Mutational analysis of a nanobody designed against a DUF930 protein

The target was a DUF930 domain-containing protein from Hyphomicrobiales, possibly represented by just one domain. Its site combined the end of a helix, the adjoining loop and neighbouring strands. All structures and binding effects here were model predictions, and experiments might show otherwise.

Target sequence: MRRLACALALLLSSAPCSAADAGLAASLRRLEPETRFHQLCDIETMRRIQEEGGPLKPDRMVMDAIRPATATGDTLSGSGAAIRSGGKWYRLAFSCRATGDRMRVLALTYRVGAAIPQKDWESYGLWR

Starting nanobody (VHH, 112 residues): EVQLVESGGGLVQAGGSLRLSCVASGITLDDAQLAWYRQPPGNERDWVATILDTDLYLADSVKGRFTVSRDNAKNTLYLQMNSLEPEDTATYYCWDQESQIWGQGTLVTVSS

In silico complex, binder last:
Amino acid sequence: MRRLACALALLLSSAPCSAADAGLAASLRRLEPETRFHQLCDIETMRRIQEEGGPLKPDRMVMDAIRPATATGDTLSGSGAAIRSGGKWYRLAFSCRATGDRMRVLALTYRVGAAIPQKDWESYGLWR
Amino acid sequence: EVQLVESGGGLVQAGGSLRLSCVASGITLDDAQLAWYRQPPGNERDWVATILDTDLYLADSVKGRFTVSRDNAKNTLYLQMNSLEPEDTATYYCWDQESQIWGQGTLVTVSS
Repeated sequence: MRRLACALALLLSSAPCSAADAGLAASLRRLEPETRFHQLCDIETMRRIQEEGGPLKPDRMVMDAIRPATATGDTLSGSGAAIRSGGKWYRLAFSCRATGDRMRVLALTYRVGAAIPQKDWESYGLWR
Repeated sequence: EVQLVESGGGLVQAGGSLRLSCVASGITLDDAQLAWYRQPPGNERDWVATILDTDLYLADSVKGRFTVSRDNAKNTLYLQMNSLEPEDTATYYCWDQESQIWGQGTLVTVSS
């Protein structure tokens, strides 16, 4: 009775824990592992920069703008990435280590550099 | 290993000026994003200023009164604070984005 009531209450409860968190996890699970790794690290890098409370509020990241990112084992890193904030693109270096299923970040370092001159955006695959 | 050491805090009267220093070791400032934060007594840590390459970013509450500079030869970040107000009373911290390391802080007290 209690086990059936708990299971039935869970099934009848339509309230998700967090629609944003559940939607992100579901979207990541649908991706091939290599693509999932890239997207996981993009999302977490932007989130941590936003959480700094400083001047940058990134809304896009490109891992391989200036130079390709490299995956070695469970670590994805790049020295030629870019982030967009406030209509500008900034250089970004990062190193992101994830779980084997590419669902969770274990370690992340990043460094935001100088703004990228607008004349270089097109050649780096960046946009307004 | 990254270390950041702040100095230059102290007691100052309202309207006065102070210059804080953050000496860094284990990093090179010309590749780093360093920032100043402050924690008023009993409150959370707030962002104050960032220098990014040659661009200076300041919190609205300190624009026109504070500025940031660096001396790459000394591996030192500076915070120049002018026209100080009692609300600027806080422990000021230097922070390195890449390592996530904080300095120990330097206390600034602004008296009326």

Residues were numbered sequentially along each chain, without an antibody numbering scheme. The helix supplied target E52, the loop G53 to L56, and the strands K88, Y90, R91 and T109 to A114. Initially, nanobody framework residue Y37 hydrogen-bonded to the backbone of target E52, and W47 covered the loop. The complementarity-determining regions (CDRs) reached the strands, with CDR2 also meeting the loop and CDR3 the helix. All mutations were in the nanobody, and each variant was made from, and compared with, the best design so far, the incumbent.

The first variant was L52V/Y57M/Q100R. In CDR2, L52 lay against target Y90, V112 and G113, while Y57 rested on P55 and hydrogen-bonded to Y90; Q100 in CDR3 grazed Y110. Per the model, these mutations probably lowered affinity. R100 gained a hydrogen bond to target Y110, but V52 reached only G113 and M57 only P55. Thinner coverage of the strands may have outweighed the new bond.

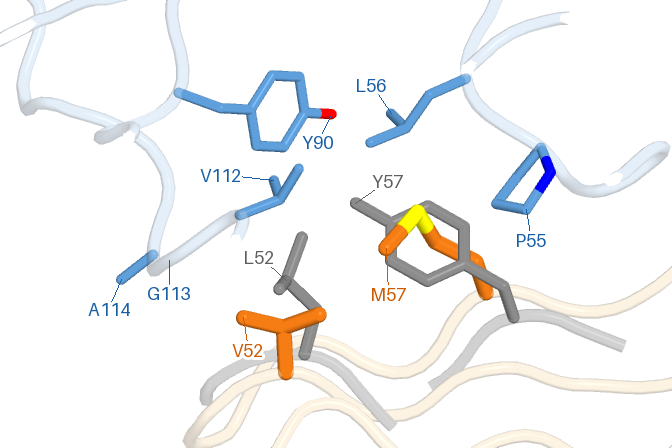
L52V and Y57M near target P55, Y90, V112 and G113, with old side chains gray, new ones orange and target residues blue. Only one of the repeated predictions is pictured each time, with dashes for its possible hydrogen bonds; a bond that most other predictions lack is treated as absent in the text.

Q33M/W95Y changed Q33 in CDR1, which brushed target E52 and V112, and W95 in CDR3, which pressed against E52. In silico, the pair lowered affinity greatly. No reliable binding arrangement emerged, leaving the cause uncertain.

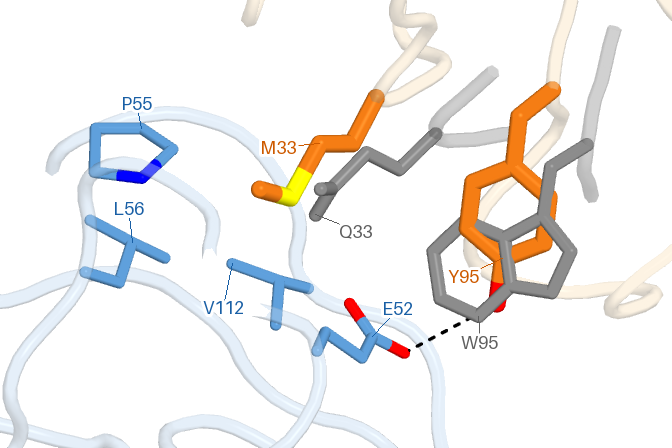
Q33M and W95Y near target E52, P55, L56 and V112.

T50Y/W95H replaced T50 in CDR2, which sat on target P55, and W95 beside target E52. The variant was predicted to grip far more loosely than the incumbent. Y50 hydrogen-bonded to target E52 and touched G54 and P55, while H95 still met E52. These contacts did not explain the decline, although histidine offers less surface than tryptophan.

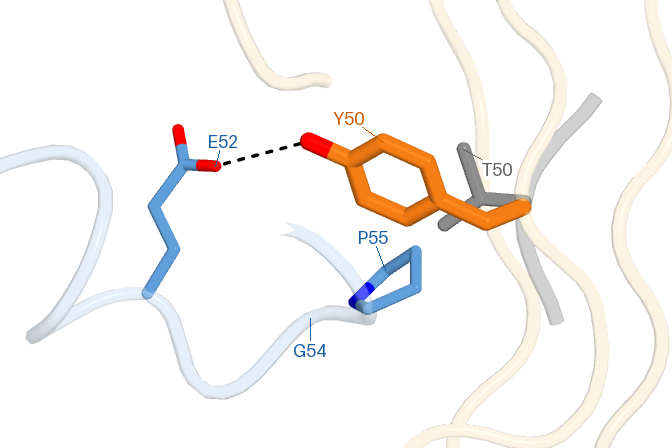
T50Y near target E52, G54 and P55.

A32G/L52I altered A32 in CDR1, at the edge of target R111, and L52, against Y90, V112 and G113. Checked in silico, it looked like an upgrade, and it became the incumbent. I52 exchanged target V112 for L56, perhaps because its branching suited the hydrophobic patch between loop and strands; G32 made only glancing contact. Nanobody D30 gained a salt bridge to target R111 as D31 lost its hydrogen bond there, and Q33 replaced Q97 in bonding to target E52. Neither mutation could be credited alone.

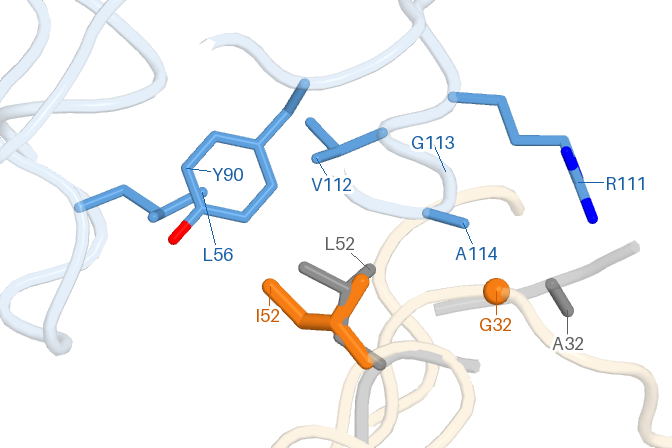
L52I and A32G near target L56, Y90, R111, V112 and G113.

W95K/Q97L/Q100L involved CDR3 alone. W95 lay against target E52, Q97 hydrogen-bonded to the backbone of Y110 and V112, and Q100 skimmed Y110. Introduced together, the mutations severely compromised predicted affinity. The model could not place the variant confidently. Leucine cannot make glutamine's side-chain hydrogen bonds, one plausible cost alongside the lost aromatic ring.

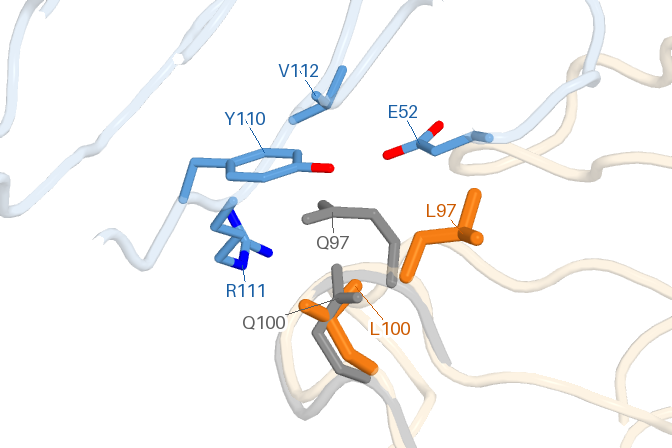
Q97L and Q100L near target E52, Y110, R111 and V112, with the variant laid onto the earlier design's pose.

Q33L/Q97N replaced Q33, hydrogen-bonded to target E52, and Q97, bonded to the backbone of Y110 and V112. According to the model, affinity probably fell. L33 nestled against target V112 and formed a main-chain hydrogen bond with it. N97 kept the V112 bond but lost Y110, suggesting that the shorter amide lacked reach.

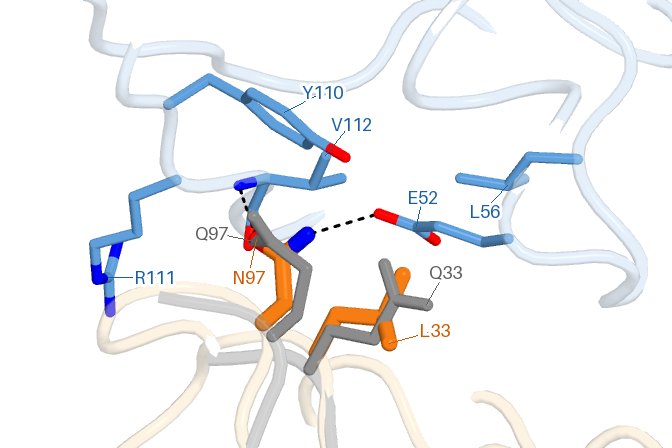
Q97N and Q33L near target E52, Y110 and V112.

Q33E/D55Y changed the same Q33 and, in CDR2, D55, which formed a salt bridge with target K88. In silico, affinity dropped sharply. E33 put a negative charge close to target E52, and Y55 exchanged the salt bridge for contact with A115. Repulsion and the lost ion pair probably both contributed.

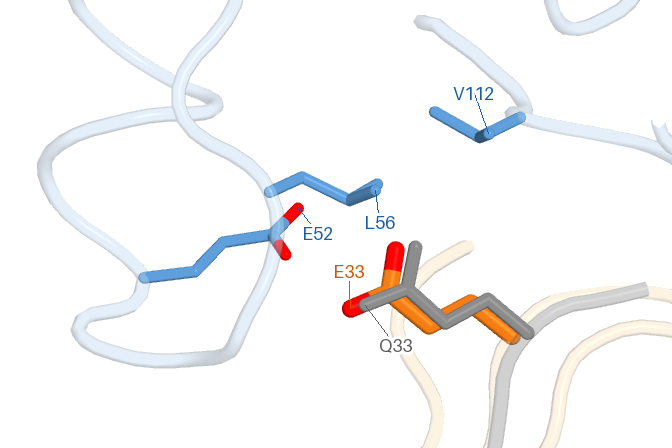
Q33E near target E52, L56 and V112.

D53L/Q97M/E98W replaced D53 in CDR2, against target A114, the backbone-binding Q97, and E98 in CDR3, salt-bridged to target R111. With these changes, the nanobody was expected to hold the target much more weakly. No dependable complex was obtained; three hydrophobic replacements may have suited this partly polar surface poorly.

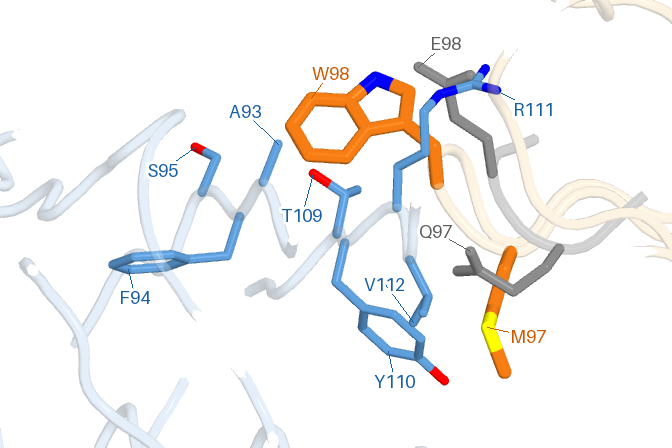
Q97M and E98W near target T109, Y110, R111 and V112.

D30S/G32Y/Q100N changed D30 in CDR1, paired with target R111, along with G32, which grazed R111 and V112, and Q100, which grazed Y110. Computationally, it looked like a downgrade. None of the new residues held a consistent contact, so the salt bridge was apparently surrendered without compensation.

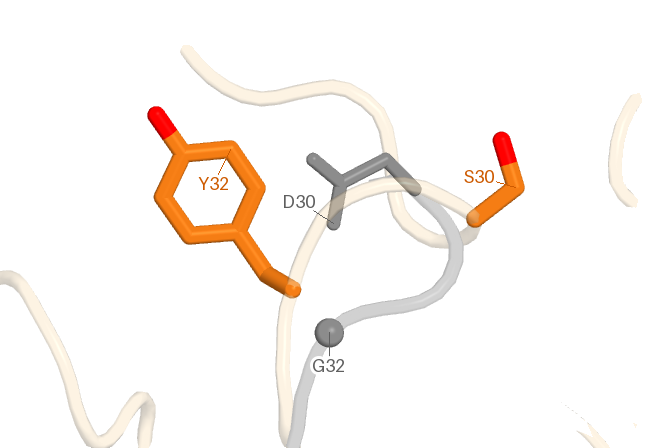
G32Y and D30S, with the old binder laid onto the new pose and no target residue near enough to be drawn.

G32W/Q33L/Q100N revisited G32 and Q100, both barely in contact, and Q33, bonded to target E52. The mutations improved predicted affinity and were carried forward. W32 spread across target R91, R111, V112 and G113, L33 again engaged V112 through side chain and backbone, and N100 had no lasting contact. Nanobody D31 paired with target R91 as D30 released R111, and Q97 regained its bond to E52. The broad indole ring was a plausible contributor, since the other two mutations had appeared in unsuccessful variants, but it was not tested alone.

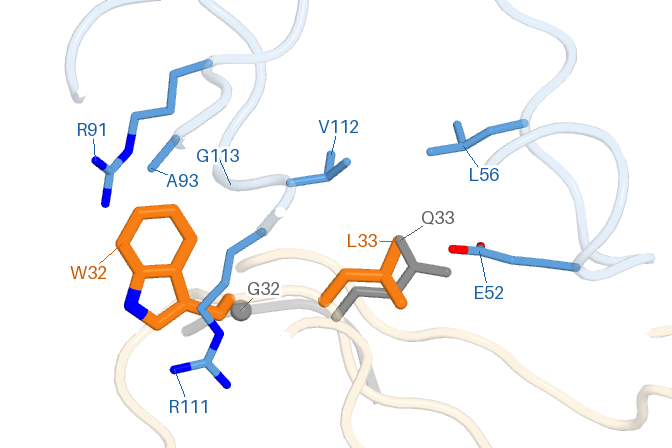
G32W and Q33L near target E52, R91, R111, V112 and G113.

D31E/Y57F/E98G altered three polar residues. D31 in CDR1 was salt-bridged to target R91, Y57 touched P55 and hydrogen-bonded to Y90, and E98 paired with R111 and made a main-chain bond to Y110. Per the model, affinity probably rose, and this variant became the incumbent. F57 retained target P55, while E31 and G98 only skimmed the strands. The contacts did not explain the gain, although exposed salt bridges often contribute little because water competes for the charges.

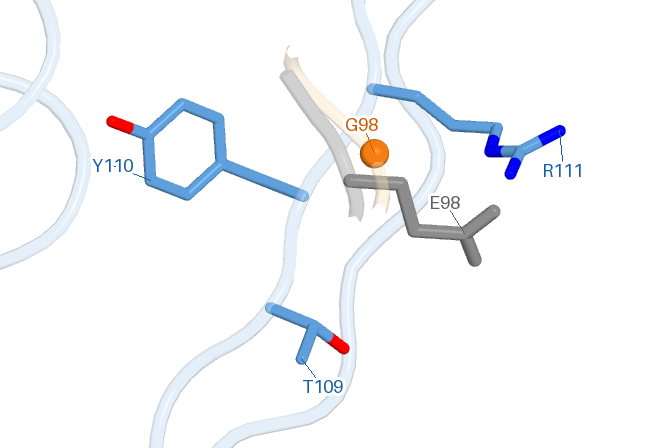
E98G near target T109, Y110 and R111.

I52L/D96N/G98N changed I52, which spanned target L56, Y90, V112 and G113, and two CDR3 residues, D96 bordering R111 and G98 bordering T109 to R111. In silico, affinity was greatly reduced. N98 touched target R111, but L52 lost L56 and N96 had no stable partner. Nanobody L33 also slipped off target V112 and W47 off G53, suggesting a wider loosening.

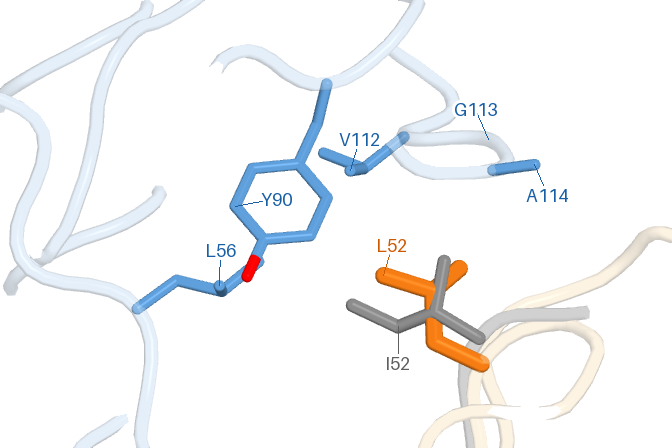
I52L near target L56, Y90, V112 and G113.

I52V/G98D shortened the same isoleucine and gave a side chain to G98, which lay lightly along target T109 to R111. The modelled grip was looser than the incumbent's. D98 touched target R111 and restored the main-chain bond to Y110, but V52 no longer reached L56, which may have mattered more.

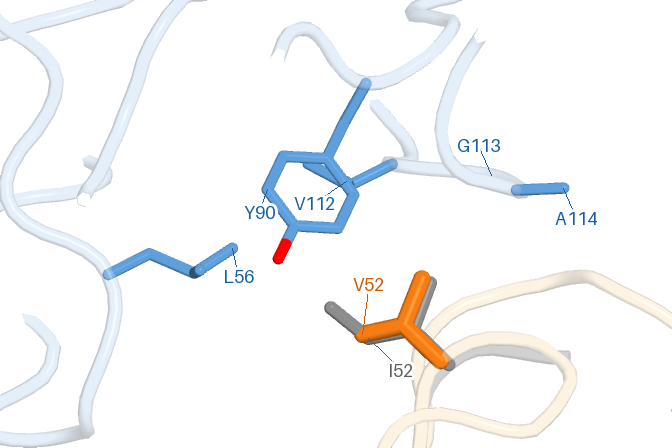
I52V near target L56, Y90, V112 and G113.

F57Y/D96P changed F57, on target P55, and D96, marginally touching R111. Evaluated in silico, it looked like a major downgrade. Y57 kept target P55 without recovering its bond to Y90, and P96 made no steady contact. Nanobody I52 lost target V112 and G113, and Q97 its bond to E52. Because tyrosine had served in earlier incumbents, backbone restriction by proline seemed the likelier cause.

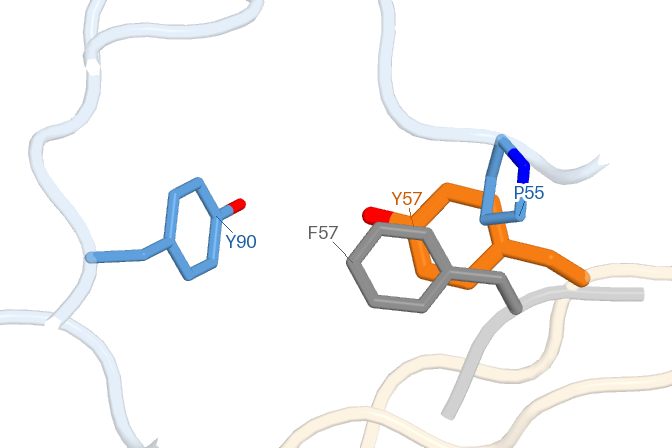
F57Y near target P55 and Y90.

L33N/D55N/W95K replaced L33, against target V112, D55, paired with K88, and W95, against E52. Together they badly compromised computed affinity. The nanobody shifted, and although N33 still engaged target V112, N55 and K95 lacked persistent contacts and W32 lost R111, V112 and G113. Lysine thus formed no lasting pair with target E52, and removing both the ring and the salt bridge probably destabilized the arrangement.

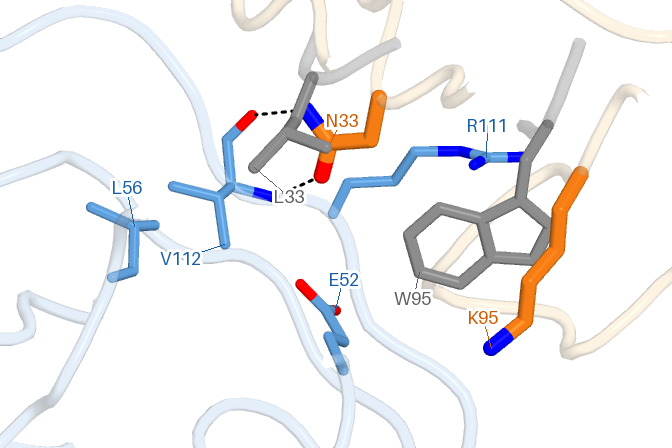
L33N and W95K near target E52, L56, R111 and V112.

L33Y/I52L/F57L exchanged the side chains at target V112 (L33), across the L56 and Y90 patch (I52) and on P55 (F57). The model indicated that affinity probably decreased. L52 and L57 kept their partners and Y33 added target L56, but the main-chain bond to V112 disappeared and nanobody W32 lost R111, V112 and G113. The bulky tyrosine may have pushed CDR1 off the strand.

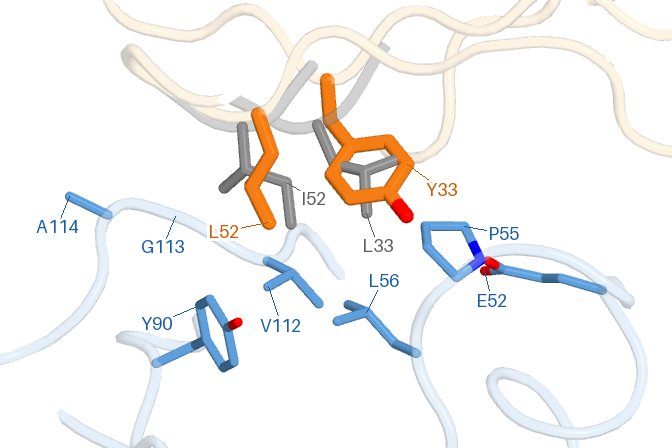
I52L and L33Y near target L56, Y90, V112 and G113.

I52V/W95Y reduced both I52, on the hydrophobic patch, and W95, against target E52. In silico, this lowered affinity. V52 lost target L56 and Y90, and Y95 scarcely reached E52, consistent with both being too small.

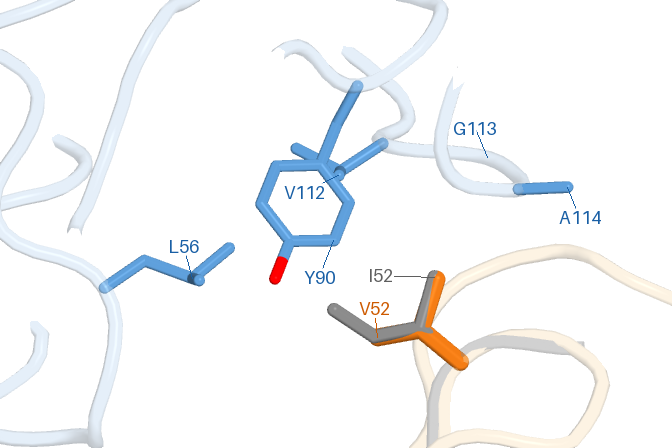
I52V near target L56, Y90, V112 and G113.

I52L/L58Y/Q97F changed that same I52, the CDR2 residue L58, which had no regular contact, and Q97, which touched target Y110 and hydrogen-bonded to E52 and the V112 backbone. The predicted grip was far looser. No convincing binding geometry was found, possibly because phenylalanine added bulk and could make neither hydrogen bond.

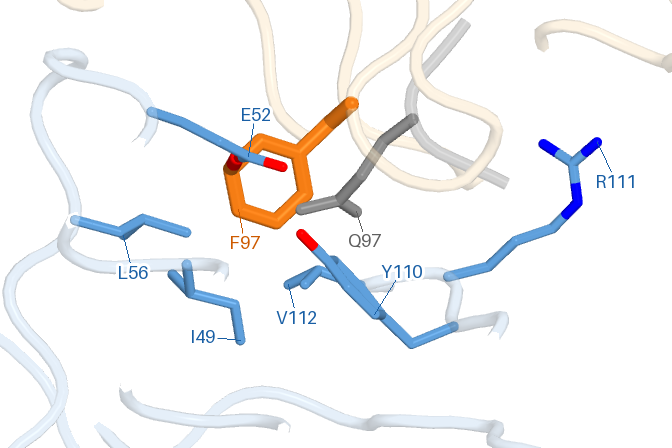
Q97F near target I49, E52, Y110 and V112.

The best design was therefore the D31E/Y57F/E98G variant, which differed from the start by D31E/A32W/Q33L/L52I/Y57F/E98G/Q100N. It was predicted to bind far better than the starting nanobody, with a confidently modelled interface.

Final sequence: EVQLVESGGGLVQAGGSLRLSCVASGITLDEWLLAWYRQPPGNERDWVATIIDTDLFLADSVKGRFTVSRDNAKNTLYLQMNSLEPEDTATYYCWDQGSNIWGQGTLVTVSS

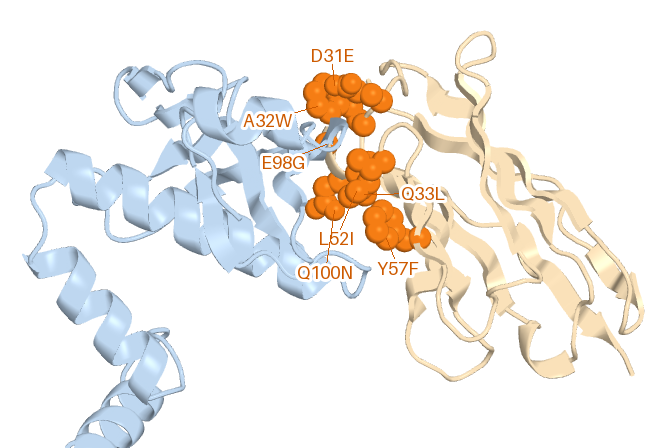
The whole final complex, with the target pale blue, the binder pale orange and side chains differing from the start as orange spheres.

Overall, the predictions favored hydrophobic coverage of the target's strands and loop, secured by a few polar contacts. On the nanobody, this meant tryptophan at 32 over target R111 to G113, leucine at 33 with a main-chain bond to V112, and isoleucine at 52 bridging L56 and the strands. W47, T50 and F57 covered target P55, Y37 held the E52 backbone, and D53 met A114. Every variant replacing W95, Q97 or D55 fared worse, favoring a large aromatic against target E52, a long amide between E52 and V112, and an acid opposite K88. Salt bridges to target R91 and R111 appeared dispensable. The predictions argued against an acid at nanobody position 33, valine or leucine at 52, proline at 96 and hydrophobic residues at 97, although every mutation was assessed alongside others, so these individual preferences remained inferences.